Student: The target is a DNA-binding protein from Myxococcota, possibly a single domain of it: MNGELFGARVRLLREGRGLTQARLARMAGVASDTISRVESARFSPSLDTMIKIADGLKLPLEALLGEKFDQADELAALIRGLPERDRQLAATLVGAMYGTAVSSQPQG

The starting minibinder is: SGRELVEALGKVISEETDDPEFKMKVAKIFVGYLAADDKEMAIKRAAKKLTKEELRKAIKLFEKLAEASKKEGHPEMQKKLEETAEFAKKALAQ

Every structure and effect on binding here is computed, not measured. What does V6->R/K28->L/R45->H do to the binder?

Tutor: It is expected to enhance affinity greatly and becomes the baseline. In helix 3, R45 sits near the target's R14, a like charge; histidine instead hydrogen-bonds to target E15. In helix 2, K28 only grazes target L75, whereas leucine packs against Q71, E74 and L75. R6, in helix 1, trades target T92 for G95 while keeping A96. The binder's K49 also gains a salt bridge to target E74. Less repulsion and better packing plausibly both help, but no change is isolated.

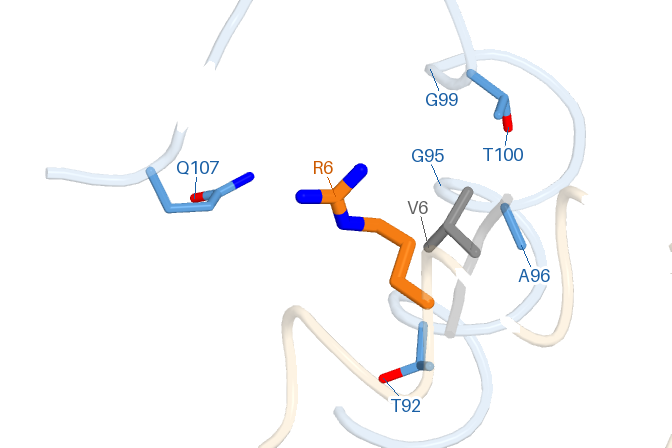
V6->R near target T92, G95 and A96, with the old side chain gray, the new one orange and target residues blue. Only one of the repeated predictions is pictured each time, with dashes for its possible hydrogen bonds; some don't hold up in repeat predictions, and the text doesn't count them.

Student: What about R3->E/R6->K/D37->E/A42->S?

Tutor: Predicted affinity is about the same, so the baseline stays. Position 3 has no steady target contact, and lysine keeps R6's packing. In the loop, E37 preserves D37's backbone hydrogen bond to target R17 and salt bridge to R23. S42 adds a hydrogen bond to the target's G16 backbone, without evident benefit.

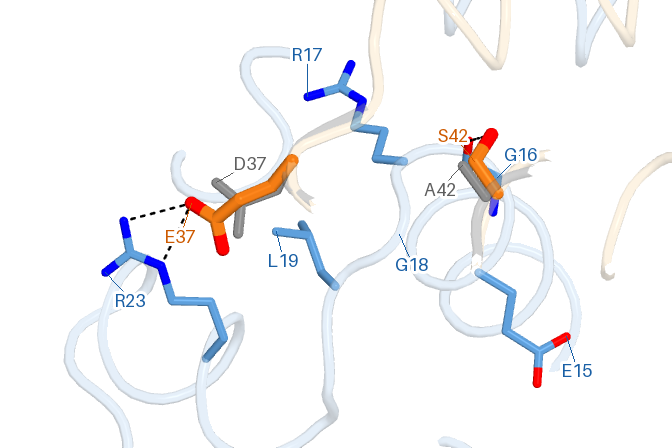
D37->E/A42->S beside target G16, R17 and R23.

Student: And R6->A/H45->F/A47->S/K49->N?

Tutor: This variant is expected to reduce affinity sharply. Alanine hardly reaches target A96, F45 still packs but cannot hydrogen-bond to target E15, and N49 loses the salt bridge to target E74. Position 47 makes no steady contact. Leaving those acidic residues without their partners may be the main cost.

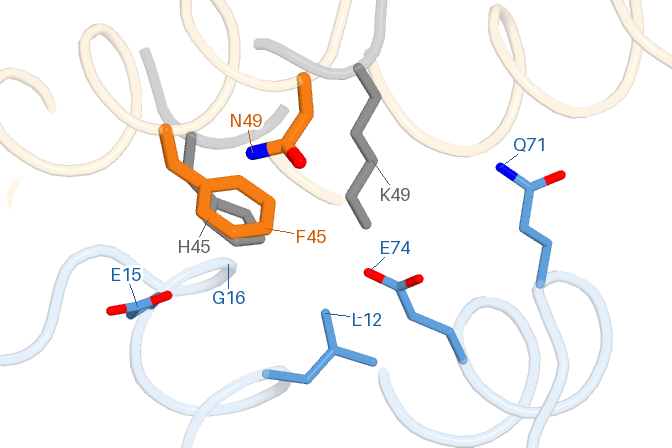
H45->F/K49->N near target E15 and E74.

Student: How does K23->R/L28->F/A42->V/L65->I fare?

Tutor: A large reduction in affinity is expected. R23 adds a hydrogen bond to the target's M97 backbone, F28 extends to target L78, V42 packs on target R17, and position 65 remains peripheral. However, the binder's M24 and A27 both lose target L75. Extra bulk may be shifting helix 2 out of place.

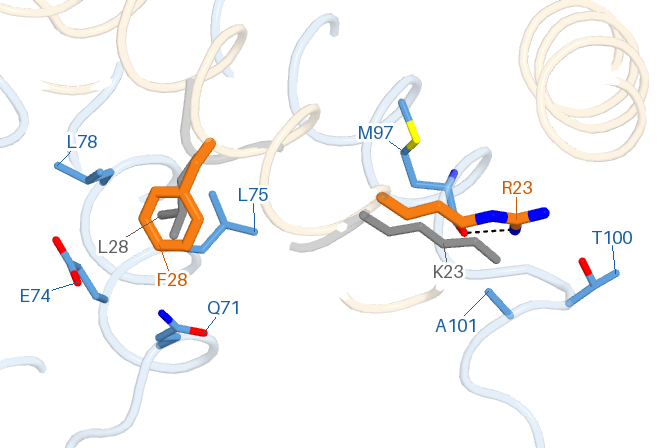
L28->F/K23->R with target L75, L78 and M97.

Student: What happens with M24->W/A27->I/M41->I?

Tutor: It is expected to reduce affinity substantially. W24 keeps methionine's packing on target Q71, A72 and L75, and I27 reaches beyond L75 to V94 and M97. I41 exchanges target L19 for T20, while the binder's D38 stops packing on target G18. The larger or branched side chains may disturb the fit, though the culprit is unclear.

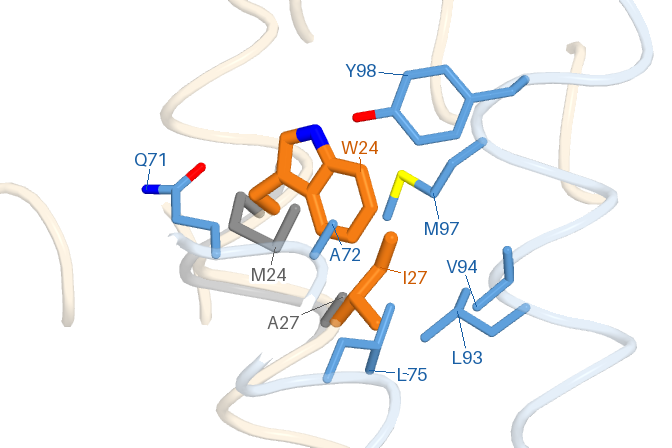
M24->W/A27->I among target Q71, L75, V94 and M97.

Student: And just R6->K/D37->E?

Tutor: Affinity is expected to be essentially unchanged. K6 still lies against target G95 and A96, and E37 still pairs with target R23. Both keep their charge and partners, which probably explains the tolerance.

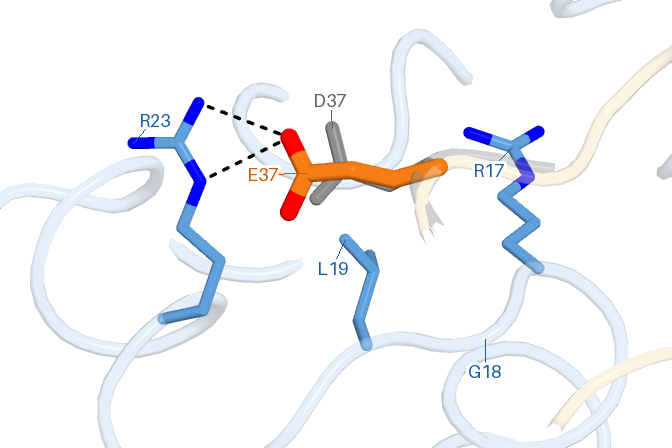
D37->E beside target R17, L19 and R23.

Student: What does R3->K/V31->P/K80->L give?

Tutor: It is expected to reduce affinity severely, and no reliable bound arrangement emerges. In the baseline, V31 packs on target L75, L78 and I79, while R3 and K80 touch little. Proline lacks the backbone hydrogen a helix needs, so disruption of helix 2 is my inference.

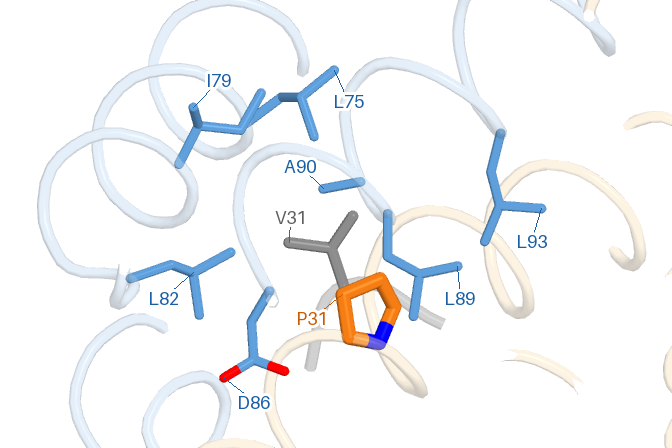
V31->P with target L75, I79 and L82.

Student: How about V31->A/A46->Y?

Tutor: This pair is expected to enhance affinity, and it becomes the baseline. A46 has no steady contact, but tyrosine packs on target G16 and hydrogen-bonds to E74. A31 keeps only target L78, while the neighbouring binder residue F30 gains target L89 and A90. Alanine may let helix 2 settle as tyrosine adds an anchor; their shares cannot be separated.

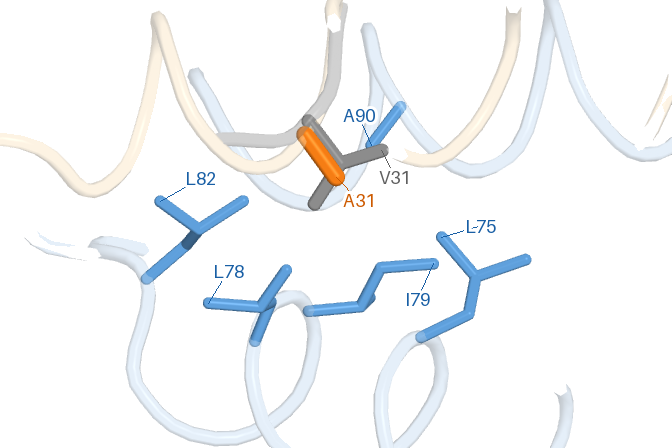
V31->A near target L75, L78 and I79.

Student: What follows from D37->E/A42->D?

Tutor: Expected affinity falls steeply. E37 retains its partners, but D42 gives up alanine's packing on target R17, and the binder's D38 loses its backbone hydrogen bond to target G18. Since E37 is tolerated on the earlier baseline, suspicion falls on D42, whose charge may suit the nearby target carbonyls and E15 poorly.

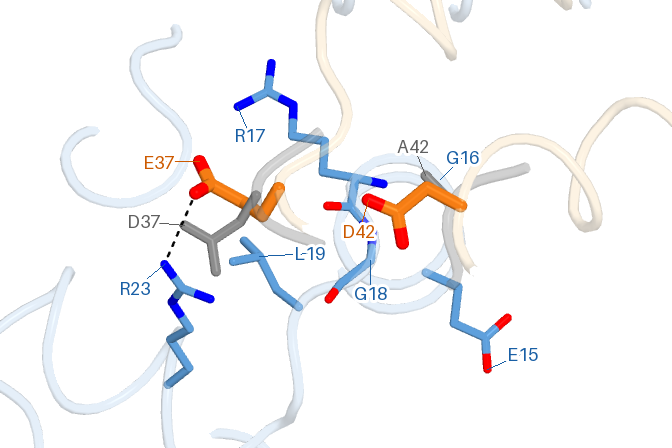
D37->E/A42->D by target E15, G16, R17 and G18.

Student: And H45->N/E76->Q/M77->F/K80->Y?

Tutor: Little difference in affinity is expected. N45 hydrogen-bonds to the backbone of target E15, where histidine packs. In helix 5, Q76 loses the salt bridge to target R85 but also escapes repulsion from D86. F77 adds target L93 to methionine's L89 and T92, and Y80 keeps lysine's contact with L89. Gains and losses may cancel.

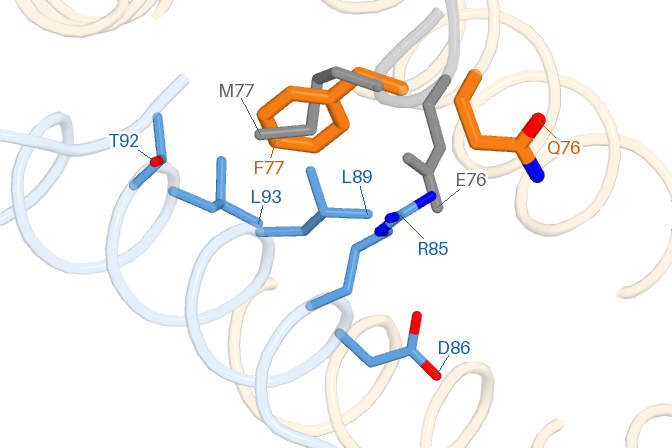
M77->F/E76->Q near target R85, D86, L89 and L93.

Student: What about E7->Q/I13->V/A42->S/F87->L?

Tutor: The variant is expected to enhance affinity and is carried forward as the baseline. S42 replaces packing on target R17 with a hydrogen bond to the G16 backbone, and the binder's Y46 gains packing on target E74 and L78. V13 keeps target A96 and M97; positions 7 and 87 make no steady contact. Serine also appears in an earlier neutral variant, so I cannot credit it alone.

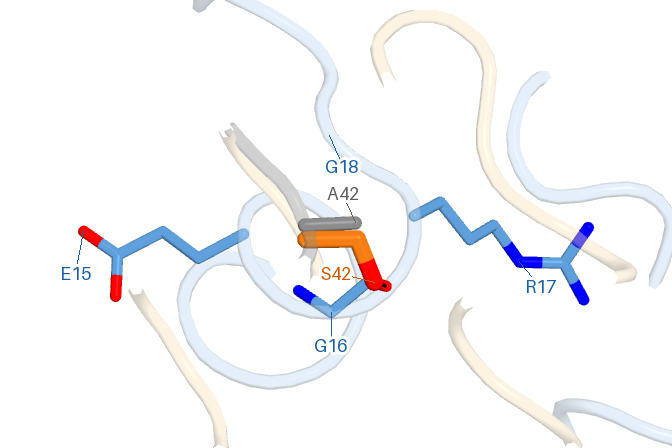
A42->S alongside target E15, G16 and R17.

Student: How does D38->N/L65->I/E76->Q compare?

Tutor: It is expected to leave affinity much as it is. N38 keeps the hydrogen bond to target G18, which uses backbone atoms and so needs no acidic side chain. Position 65 still only brushes target L93. Q76 keeps packing on target R85 and L89, again suggesting the salt bridge is dispensable.

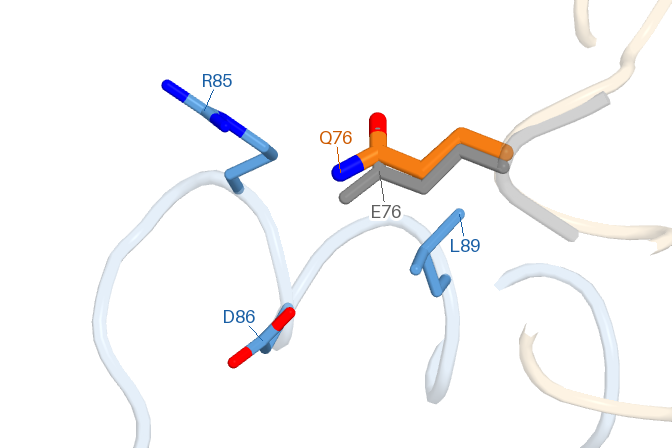
E76->Q with target R85, D86 and L89.

Student: And S42->T/Y46->F/E76->M?

Tutor: That is expected to reduce affinity. T42 hydrogen-bonds to the target backbone at both G16 and G18, but F46, lacking tyrosine's hydroxyl, loses target E74. M76 only skims target R85 and L89. The missing hydroxyl is a plausible cause, though not an isolated one.

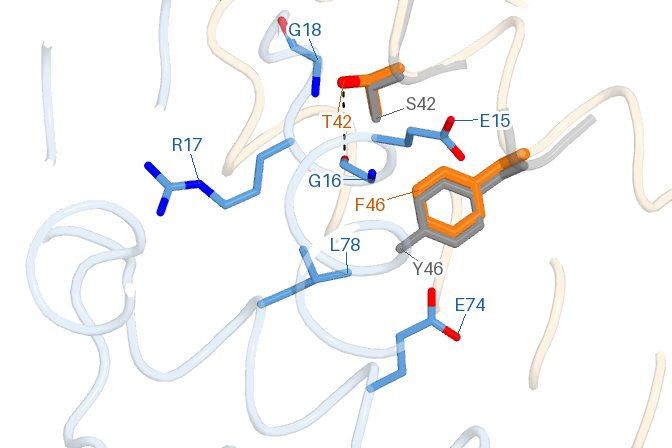
S42->T/Y46->F near target G16, G18, E74 and L78.

Student: What comes of R6->N/L28->F/Y46->L/E76->F?

Tutor: Affinity is expected to drop markedly. N6 scarcely reaches target G95, L46 loses target E74 and L78, and F76 has no steady contact. F28 adds target L78, but the binder's A27 again loses target L75. Shortened side chains and crowding could both contribute.

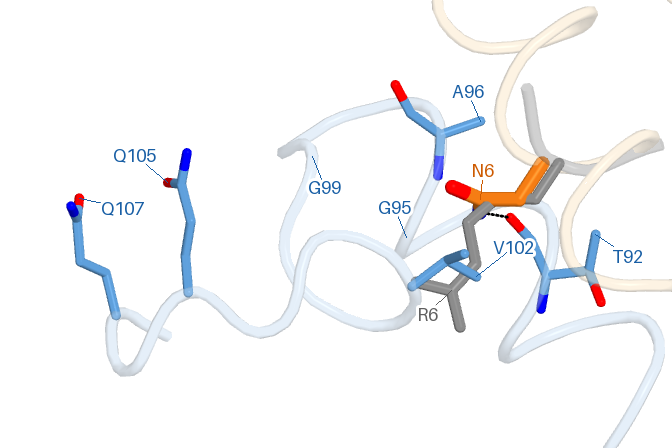
R6->N near target T92, G95 and A96.

Student: What about R3->Y/Q7->R/L34->K/S42->D?

Tutor: It is expected to reduce affinity heavily. Positions 3 and 7 touch little either way. L34 packs on target L82, D86 and A90, whereas lysine barely meets this patch. D42 loses the hydrogen bond to target G16, and the binder's D37 and D38 lose theirs to the target backbone. Charge seems unwelcome at 34 or 42, perhaps both.

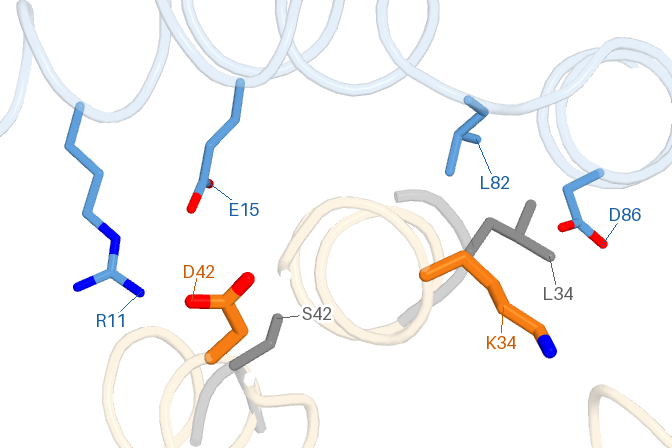
L34->K/S42->D near target E15, L82 and D86, with the old binder overlaid on the new pose.

Student: And R3->E/A27->L/L65->M?

Tutor: No appreciable shift in affinity is expected. L27 extends from target L75 to L93, V94, M97 and Y98, and M65 now packs on L93 and M97. E3 loses only a faint touch on the target's tail. There is evidently room at 27, but the contacts do not explain why filling it brings no gain.

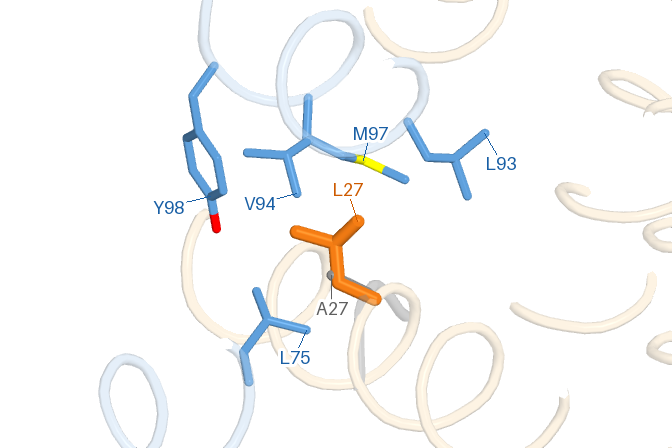
A27->L among target L75, L93, V94, M97 and Y98.

Student: What does L5->K/A27->Q do?

Tutor: Expected affinity holds about level. K5 gives up leucine's packing on target T92, while Q27 adds target V94 and M97 to L75. Either both changes matter little or they offset each other.

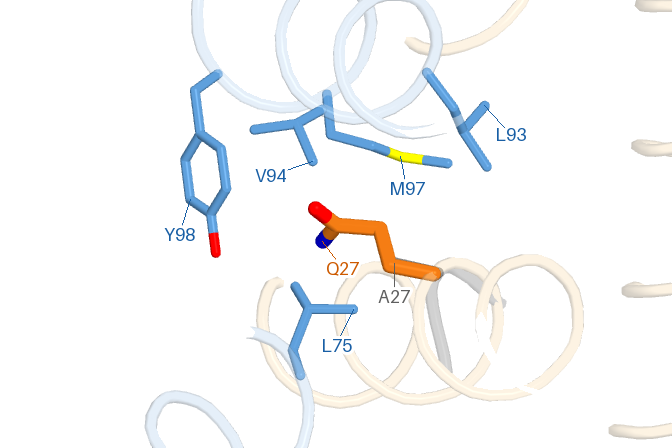
A27->Q with target L75, V94 and M97.

Student: How about L9->Y/L28->F/A36->K/E76->I?

Tutor: This variant is expected to reduce affinity considerably. Y9 packs more fully on target T92 and A96. K36 leaves target R17 for a salt bridge with D86, close to the like-charged R85, and I76 only grazes target L89. F28 keeps leucine's partners, yet the binder's A27 once more loses target L75, a recurring hint of crowding.

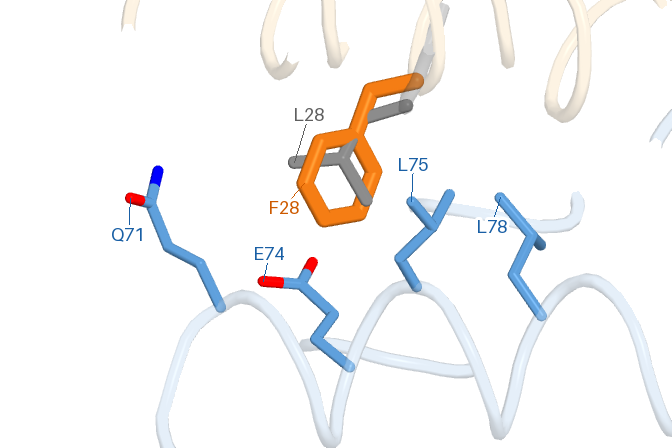
L28->F beside target Q71, E74 and L75.

Student: And L28->P/E76->F?

Tutor: Here affinity is expected to be reduced. P28 keeps target L75 but loses Q71 and E74, and the binder's M24 loses L75. F76 packs on target R85 and L89 without the salt bridge. Since glutamine does without that bridge, proline's lost packing and helix strain are the likelier explanation, although phenylalanine may contribute.

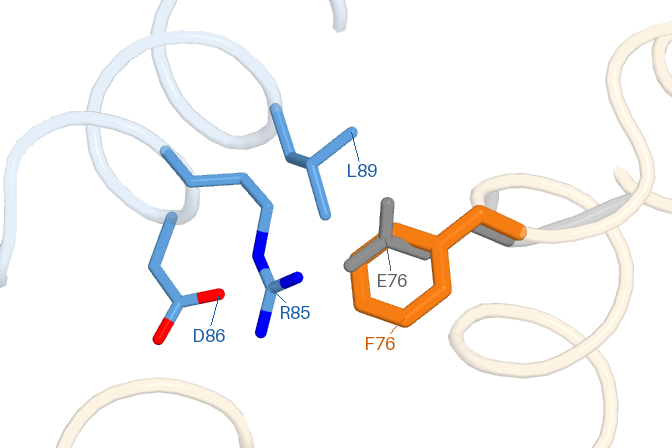
E76->F near target R85, D86 and L89.

Student: Which design is best overall?

Tutor: The baseline combining V6->R/K28->L/R45->H, V31->A/A46->Y and E7->Q/I13->V/A42->S/F87->L. It is expected to enhance affinity greatly over the start, and its interface is predicted with confidence.

Its sequence is: SGRELRQALGKVVSEETDDPEFKMKVALIFAGYLAADDKEMSIKHYAKKLTKEELRKAIKLFEKLAEASKKEGHPEMQKKLEETAELAKKALAQ

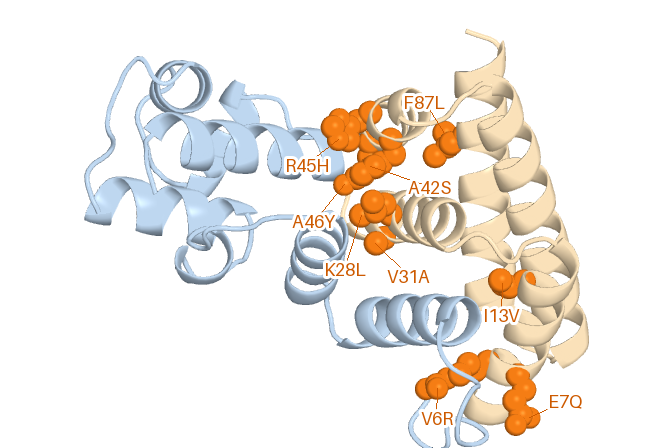
The final complex, with the target pale blue, the binder pale orange and side chains that differ from the start as orange spheres.

Student: What does this target want from a binder?

Tutor: The predictions favor a largely nonpolar helix 2, with the binder's M24, L28, F30, A31 and L34 against the target surface around L75, L78, L82 and L93. Fit seems to matter more than bulk: leucine suits 28 and alanine suits 31, while larger residues at 27 bring no clear gain. In helix 1, long arginine or lysine at 6 reaches target G95.

They also favor polar partners for the target's E15 to R23 stretch and E74. That means backbone hydrogen bonds from binder positions 37 and 38, an acid at 37 for target R23, small neutral serine at 42, histidine or asparagine at 45 for target E15, and Y46 and K49 for target E74. Glutamate or glutamine serves at 76.

Variants with proline in helix 2, phenylalanine at 28, lysine at 34, aspartate at 42 or nonpolar residues at 76 are all predicted to bind less well, as are those dropping E74's partners. Because the changes come in groups, these are patterns to avoid rather than proven single-residue effects.